# Substitutions in a minibinder against a DUF4242 domain-containing protein

Target, a DUF4242 domain-containing protein from Cyanobacteriota: MVHVVIEATYNPPLNDETMEALEKKITPCLKARNLIWIRSLISRDGRRSVCEYKAADTETVREVYRQIGINVKSAWVAEIVSPD

Starting binder: MRIRRRGNFIIIYDDGPYITVLNMGDPEVRRLHARAYYELVKDADDDDPEVREFRELLRRILAS

The predicted pose of the binder on its target:
Amino acid sequence: MVHVVIEATYNPPLNDETMEALEKKITPCLKARNLIWIRSLISRDGRRSVCEYKAADTETVREVYRQIGINVKSAWVAEIVSPD
Amino acid sequence: MRIRRRGNFIIIYDDGPYITVLNMGDPEVRRLHARAYYELVKDADDDDPEVREFRELLRRILAS
């Protein structure tokens, strides 16, 4: 498994309700493909996110986003560099 | 700072440029991120019970 970083955009922007709805929609798709959702950083205006997953490759994460209809800006494999 | 919990996810609203969604239900995520997020919340205001609960969870993880 590798660490995948994926950047996406949202129109209309996400809010608390649509973030919860998206979580419920994406969770079974992640489970079906053995993806682990690690962390998401969502812009204050709700228009952009950078999300991190453990996955087989970037295409697996792109497939989930395509299935649920999230517009993907970029996806890549990352190495984690921690100050700790 | 304001923290919400939704199932296993912790949503962090701080003064920074992002809202953070963190999967604290995954043991590997807990091990990878507990120190960093503890440093974020260790001196946070105690008036919010969700902040206190998250700080205590992180303290417990780091003590193990």

All structures and effects on binding described here were computed, not measured.

## Round 1: R4E

The binder's R4, on its first strand, only grazed target D16. With R4E, the design was predicted to bind more weakly than the starting binder, which remained the reference, meaning the best design so far. E4 made no lasting target contact. Reversing the charge probably turned a mild attraction to the acidic D16 into repulsion.

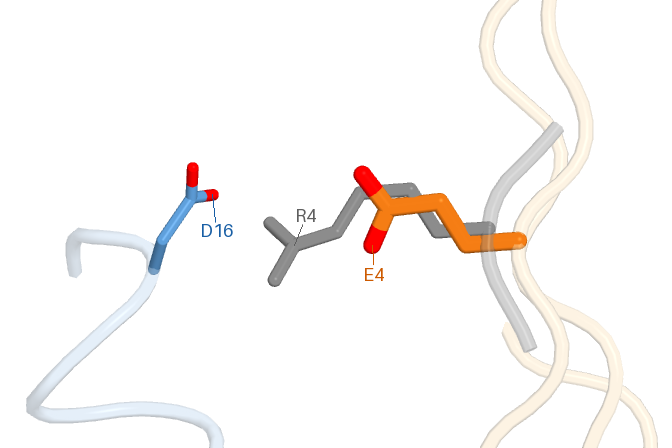
Binder substitution R4E beside target D16, with the old side chain in gray, the new one in orange and target residues in blue. Dashes in these pictures mark polar contacts in a single prediction; only those that persist from model to model count as bonds in the text.

## Round 2: R4N and D26W

Two marginal binder contacts changed together: R4, near target D16, and the loop residue D26, near target I36. The pair was predicted to be harmless but no improvement, and it was not kept.

N4 had no steady partner, while W26 lay against target L30, K31, L35 and I36. Binder E28 and H33 also gained contacts, but binder R6 and E28 lost their salt bridges to target E23 and K54, respectively. The gains and losses may have cancelled.

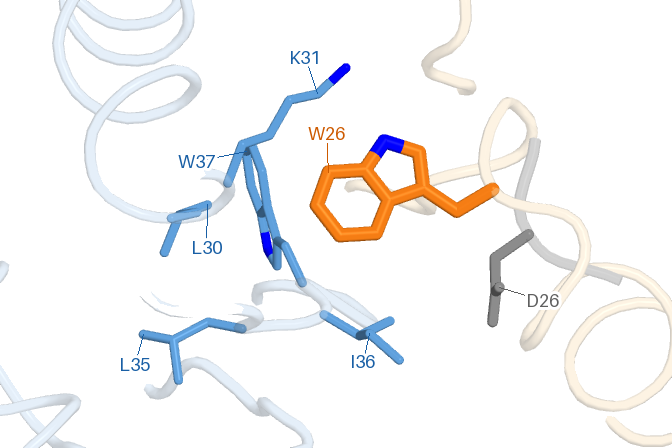
Binder substitution D26W with target L30, K31, L35, I36 and W37.

## Round 3: L22F

L22, on the binder's third strand, rested against target R39. Phenylalanine here was predicted to be very harmful, and the complex could no longer be modelled with confidence. The flanking binder residues, V21 and N23, had formed backbone hydrogen bonds with a target strand, so a larger, rigid ring may have been hard to fit without disturbing that pairing.

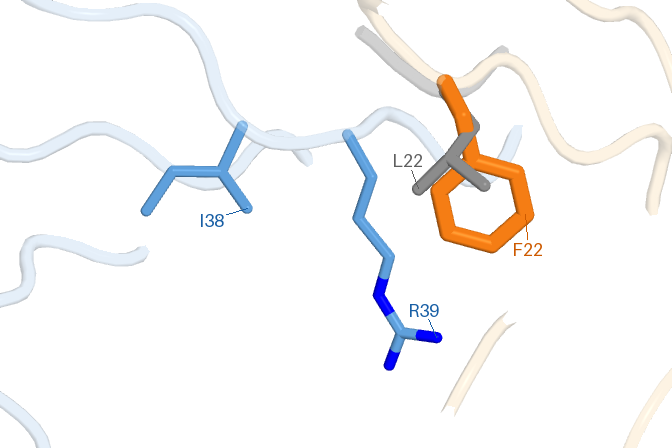
Binder substitution L22F with target I38 and R39.

## Round 4: R6K

On the binder's first strand, R6 lay against target E20 and formed a salt bridge with target E23. The lysine variant was predicted to bind more weakly and was set aside.

K6 formed its salt bridge with E20 instead, while binder F9 lost contact with target E23 and binder Y18 with target I42. Keeping the charge was apparently not enough, perhaps because lysine lacks the reach and the branched hydrogen-bonding tip of arginine.

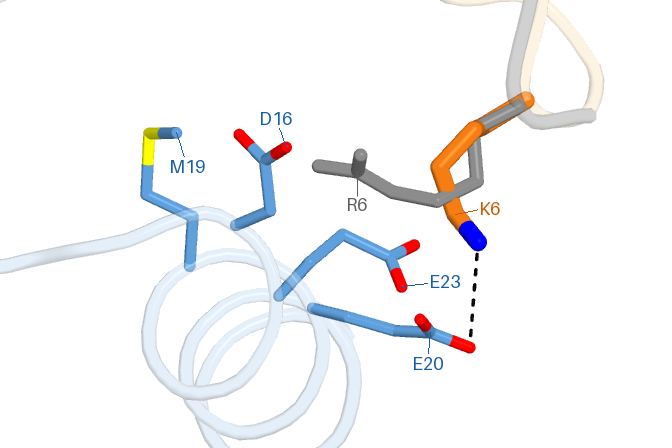
Binder substitution R6K with target D16, M19, E20 and E23.

## Round 5: R6S and P17W

This round replaced binder R6, the partner of target E20 and E23, and the loop residue P17, whose backbone bonded to that of target R44. The design was predicted to bind far more weakly, with no reliable placement on the target. Serine probably could not reach the glutamates, and exchanging proline for a bulky tryptophan may have reshaped the loop. Either change could have been responsible.

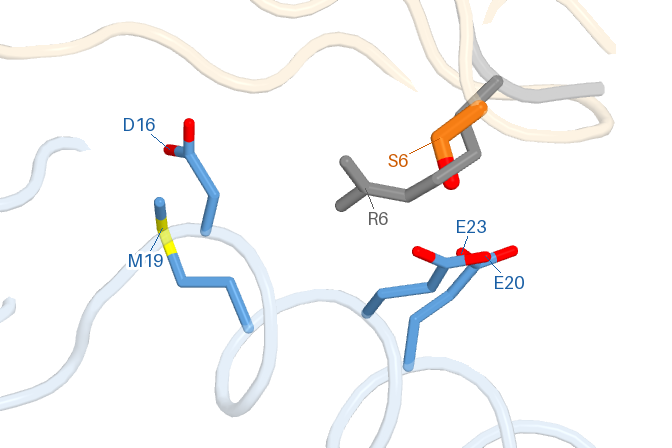
Binder substitution R6S with target D16, M19, E20 and E23.

## Round 6: D14Y

The binder's loop residue D14 held target R44 through both a backbone hydrogen bond and a salt bridge. Predicted binding was much weaker with tyrosine, and no trustworthy pose emerged. A neutral ring cannot replace the charge pairing, and its bulk may also have disturbed a loop suited to the short aspartate.

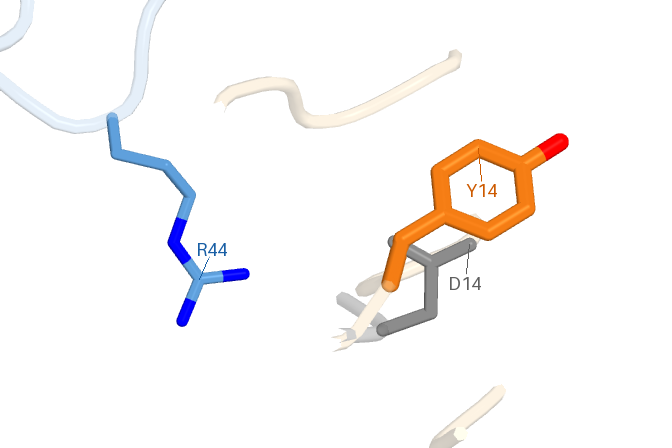
Binder substitution D14Y with target R44.

## Round 7: Y18E and I19N

Binder Y18 covered target L41 and I42, and binder I19 began the third strand with a backbone hydrogen bond to I42. Together, the substitutions were predicted to be very harmful, leaving the binding mode uncertain. Both put polar groups beside a hydrophobic stretch of the target, where shedding water would likely be costly. Asparagine also favors strands less than isoleucine does.

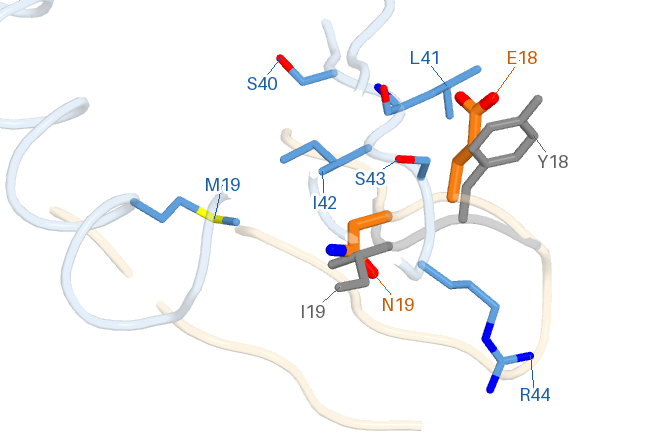
Binder substitutions Y18E and I19N with target M19 and S40 through R44.

## Round 8: D26L and Y37R

Binder D26 lightly brushed target I36, while Y37, on the binder's first helix, hydrogen-bonded to target R39. This variant was predicted to bind much more weakly, and its contacts could not be assigned reliably. An arginine facing R39 suggests charge repulsion, although a contribution from D26L cannot be excluded.

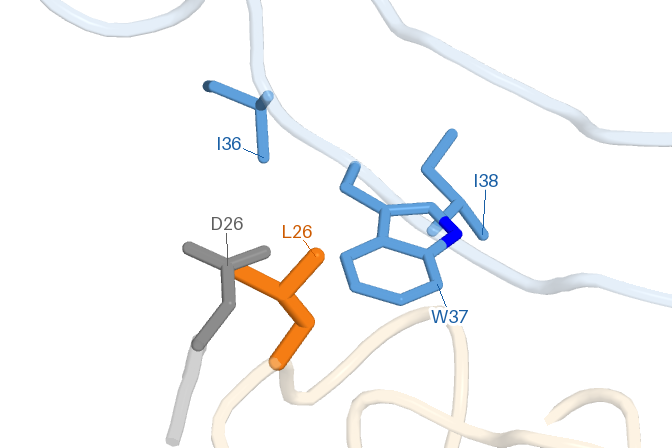
Binder substitution D26L with target I36, W37 and I38.

## Round 9: Y13L and I19L

Y13, on the binder's second strand, hydrogen-bonded to target D16, and binder I19 paired with the backbone of target I42. Placing leucine at both sites was predicted to be very harmful and gave no convincing complex, so the starting binder was still the reference. Leucine lacks tyrosine's hydroxyl, and it also lacks the branching next to the backbone that suits isoleucine to a strand. Either loss might have mattered.

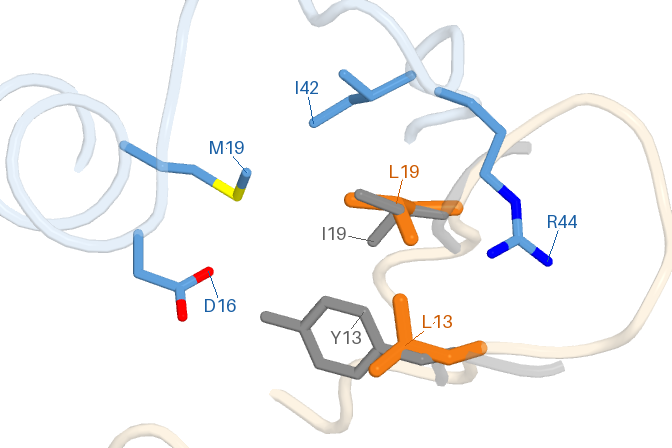
Binder substitutions Y13L and I19L with target D16, M19, I42 and R44.

## Round 10: R4L and F9V

Binder R4 made only glancing contact with target D16, whereas F9, on the binder's second strand, sat against target E23 and W37. The new design was predicted to bind more tightly and became the reference.

L4 had no persistent target contact. V9 kept W37 but no longer reached E23, and binder N23 now also rested on W37. A smaller, strand-favoring residue may have let the sheet settle around this tryptophan, but neither substitution was tested alone.

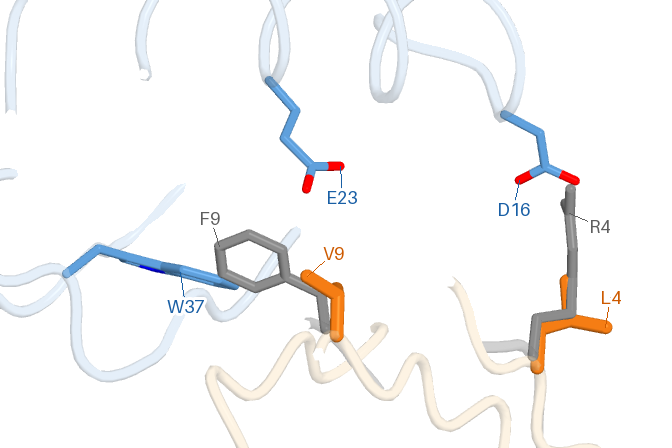
Binder substitutions R4L and F9V with target D16, E23 and W37.

## Round 11: Y18G and N23A

In the new reference, binder Y18 lay on target L41. Binder N23 touched target W37 and I38 and hydrogen-bonded to the backbone of each. Trimming both side chains was predicted to be harmful, and the pair was dropped.

G18 scarcely reached target I42. A23 kept its packing and the backbone bond to I38 but lost the bond to W37, and binder D14 lost its backbone bond to target R44. Glycine may have cost binding by uncovering L41 and loosening the loop.

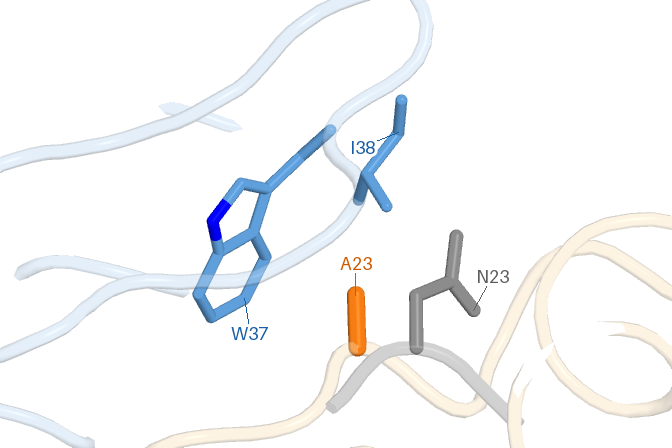
Binder substitution N23A with target W37 and I38.

## Round 12: N23V

Here the binder's N23, the third-strand partner of target W37 and I38, changed alone. Valine was predicted to be harmless, with no clear gain, and the reference stood. V23 preserved the packing and the backbone bond to I38 while giving up the hydrogen bond to W37. That bond therefore seemed dispensable, which points tentatively to Y18G as the problem in the previous round.

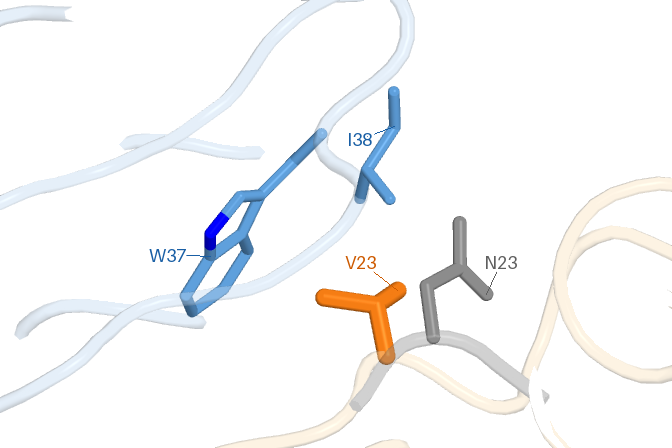
Binder substitution N23V with target W37 and I38.

## Round 13: D14E and E28P

Binder D14 made a backbone hydrogen bond to target R44, and E28, in the binder's first helix, formed a salt bridge with target K54. The double variant was predicted to bind far more weakly and could not be placed confidently. Glutamate kept the charge at position 14, but its extra length may not have suited the loop. Proline removed a charge and could have distorted the helix. The two effects could not be separated.

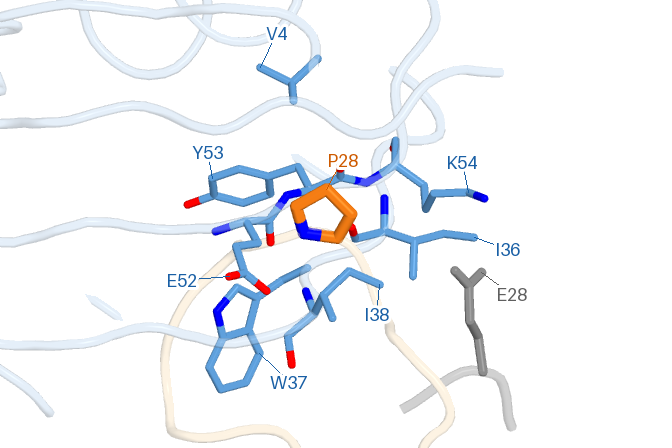
Binder substitution E28P, laid onto the reference pose, with target residues including I36, I38, E52 and K54.

## Round 14: Y18P

Binder Y18, in the loop leading into the third strand, leaned on target L41. With proline there, the design was predicted to bind about as tightly as the reference and was not adopted. P18 still touched L41, while contacts elsewhere were both gained and lost. Unlike glycine or glutamate, proline offers a rigid, nonpolar ring, which may be all this position needed.

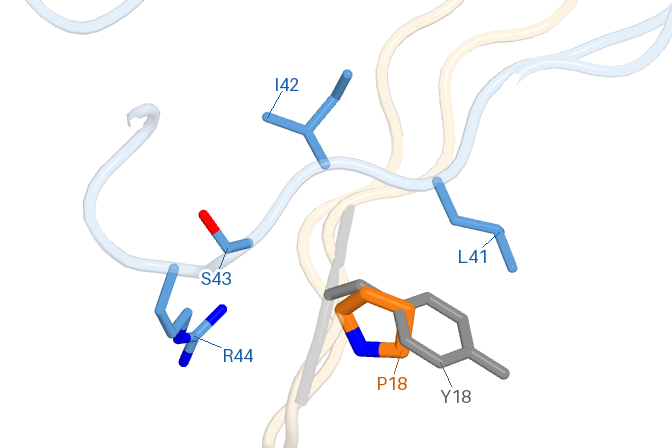
Binder substitution Y18P with target L41, I42, S43 and R44.

## Round 15: N23Y

Tyrosine replaced binder N23, which had packed against and hydrogen-bonded to target W37 and I38. The substitution was predicted to be helpful and joined R4L and F9V in the reference.

Y23 lay against W37 and kept the backbone bond to I38. No new partner appeared, so the contacts alone do not explain the gain. One possibility is that a broad aromatic ring covered the tryptophan better than asparagine, alanine or valine could.

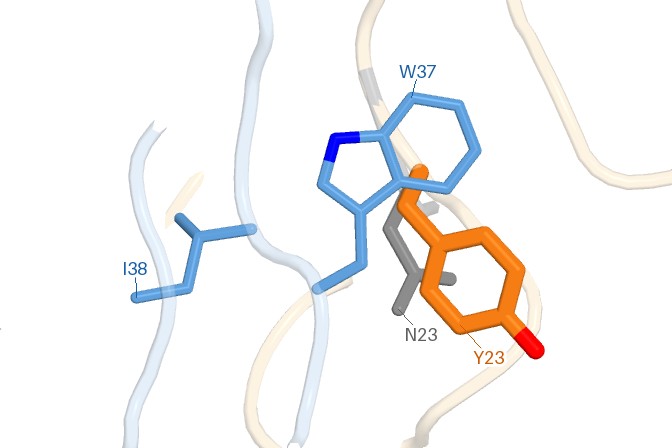
Binder substitution N23Y with target W37 and I38.

## Round 16: V9L and L57E

Binder V9 touched only target W37, and L57, in the binder's second helix, had no steady contact with the target. The variant was predicted to bind more tightly, and both substitutions were carried forward.

L9 reached target M19 and E23 as well as W37, whereas E57 stayed out of contact. Binder R6, N8 and I11 gained contacts with target E20, E23 and M19, respectively, although binder D14 lost its salt bridge to target R44. Leucine plausibly filled the space between the target's helix and strand better than valine, but an indirect benefit from E57 remained possible.

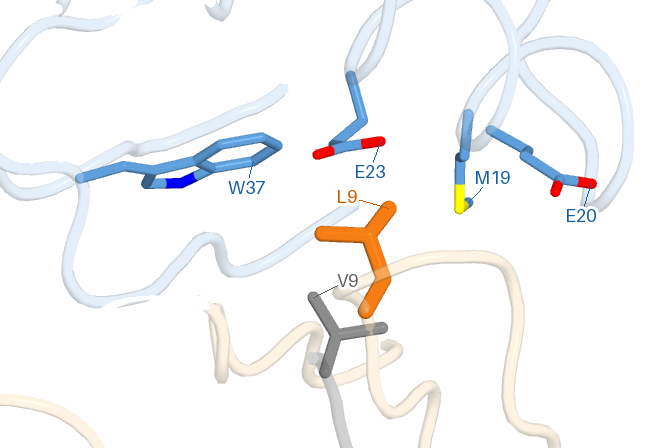
Binder substitution V9L with target M19, E20, E23 and W37.

## Round 17: E28K

In this reference, binder E28 only skimmed target K54. Lysine was predicted to be very harmful, yielding no dependable pose, and was rejected. The salt bridge to K54 had been lost without penalty in rounds 2, 12 and 14, so repulsion between the two lysines is a likelier explanation than a missing attraction.

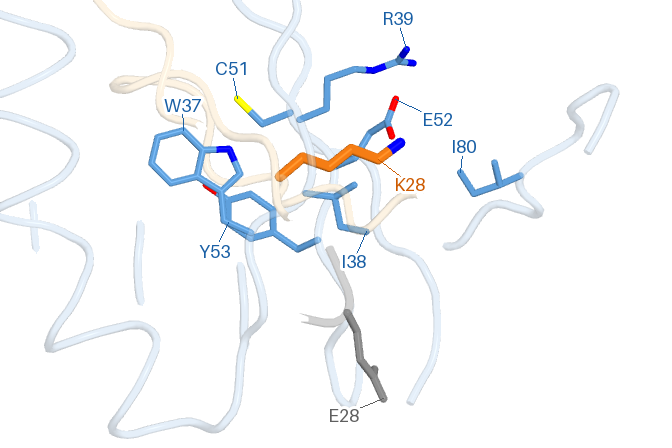
Binder substitution E28K, laid onto the reference pose, with target residues including I38, R39, E52 and I80.

## The resulting design

The best design came from round 16 and carried R4L, F9L, N23Y and L57E relative to the start. It was predicted to bind far more tightly than the starting binder, with a confidently modelled interface.

Final binder: MRILRRGNLIIIYDDGPYITVLYMGDPEVRRLHARAYYELVKDADDDDPEVREFREELRRILAS

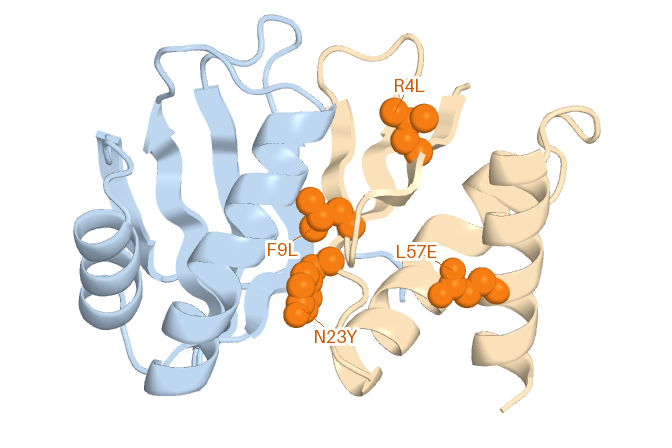
The whole final complex, with the target in pale blue, the binder in pale orange and side chains that differ from the start as orange spheres.

## What this target wants from a binder

The predictions favor a binder strand that pairs with the target's own, with the backbones of binder I19, V21 and Y23 bonded to target I42, S40 and I38. Nonpolar packing surrounds this pairing. Tyrosine was preferred at binder position 23, against target W37, and either tyrosine or proline served at position 18, over target L41. Leucine at binder position 9 spanned target M19, E23 and W37, though its benefit was never isolated.

Polar contacts frame that core. The favored design kept binder R6 by the target's acidic helix, binder Y13 and Y37 hydrogen-bonded to target D16 and R39, and a short aspartate at binder position 14 beside target R44.

Single substitutions argue against a negative charge at binder position 4, lysine at 6 or 28, and aromatic bulk at 14 or 22. With less certainty, paired substitutions also warn against glycine or glutamate at 18 and against replacing binder Y13, P17, I19 or Y37. Even where a residue hardly meets the target, the predictions favor keeping like charges apart.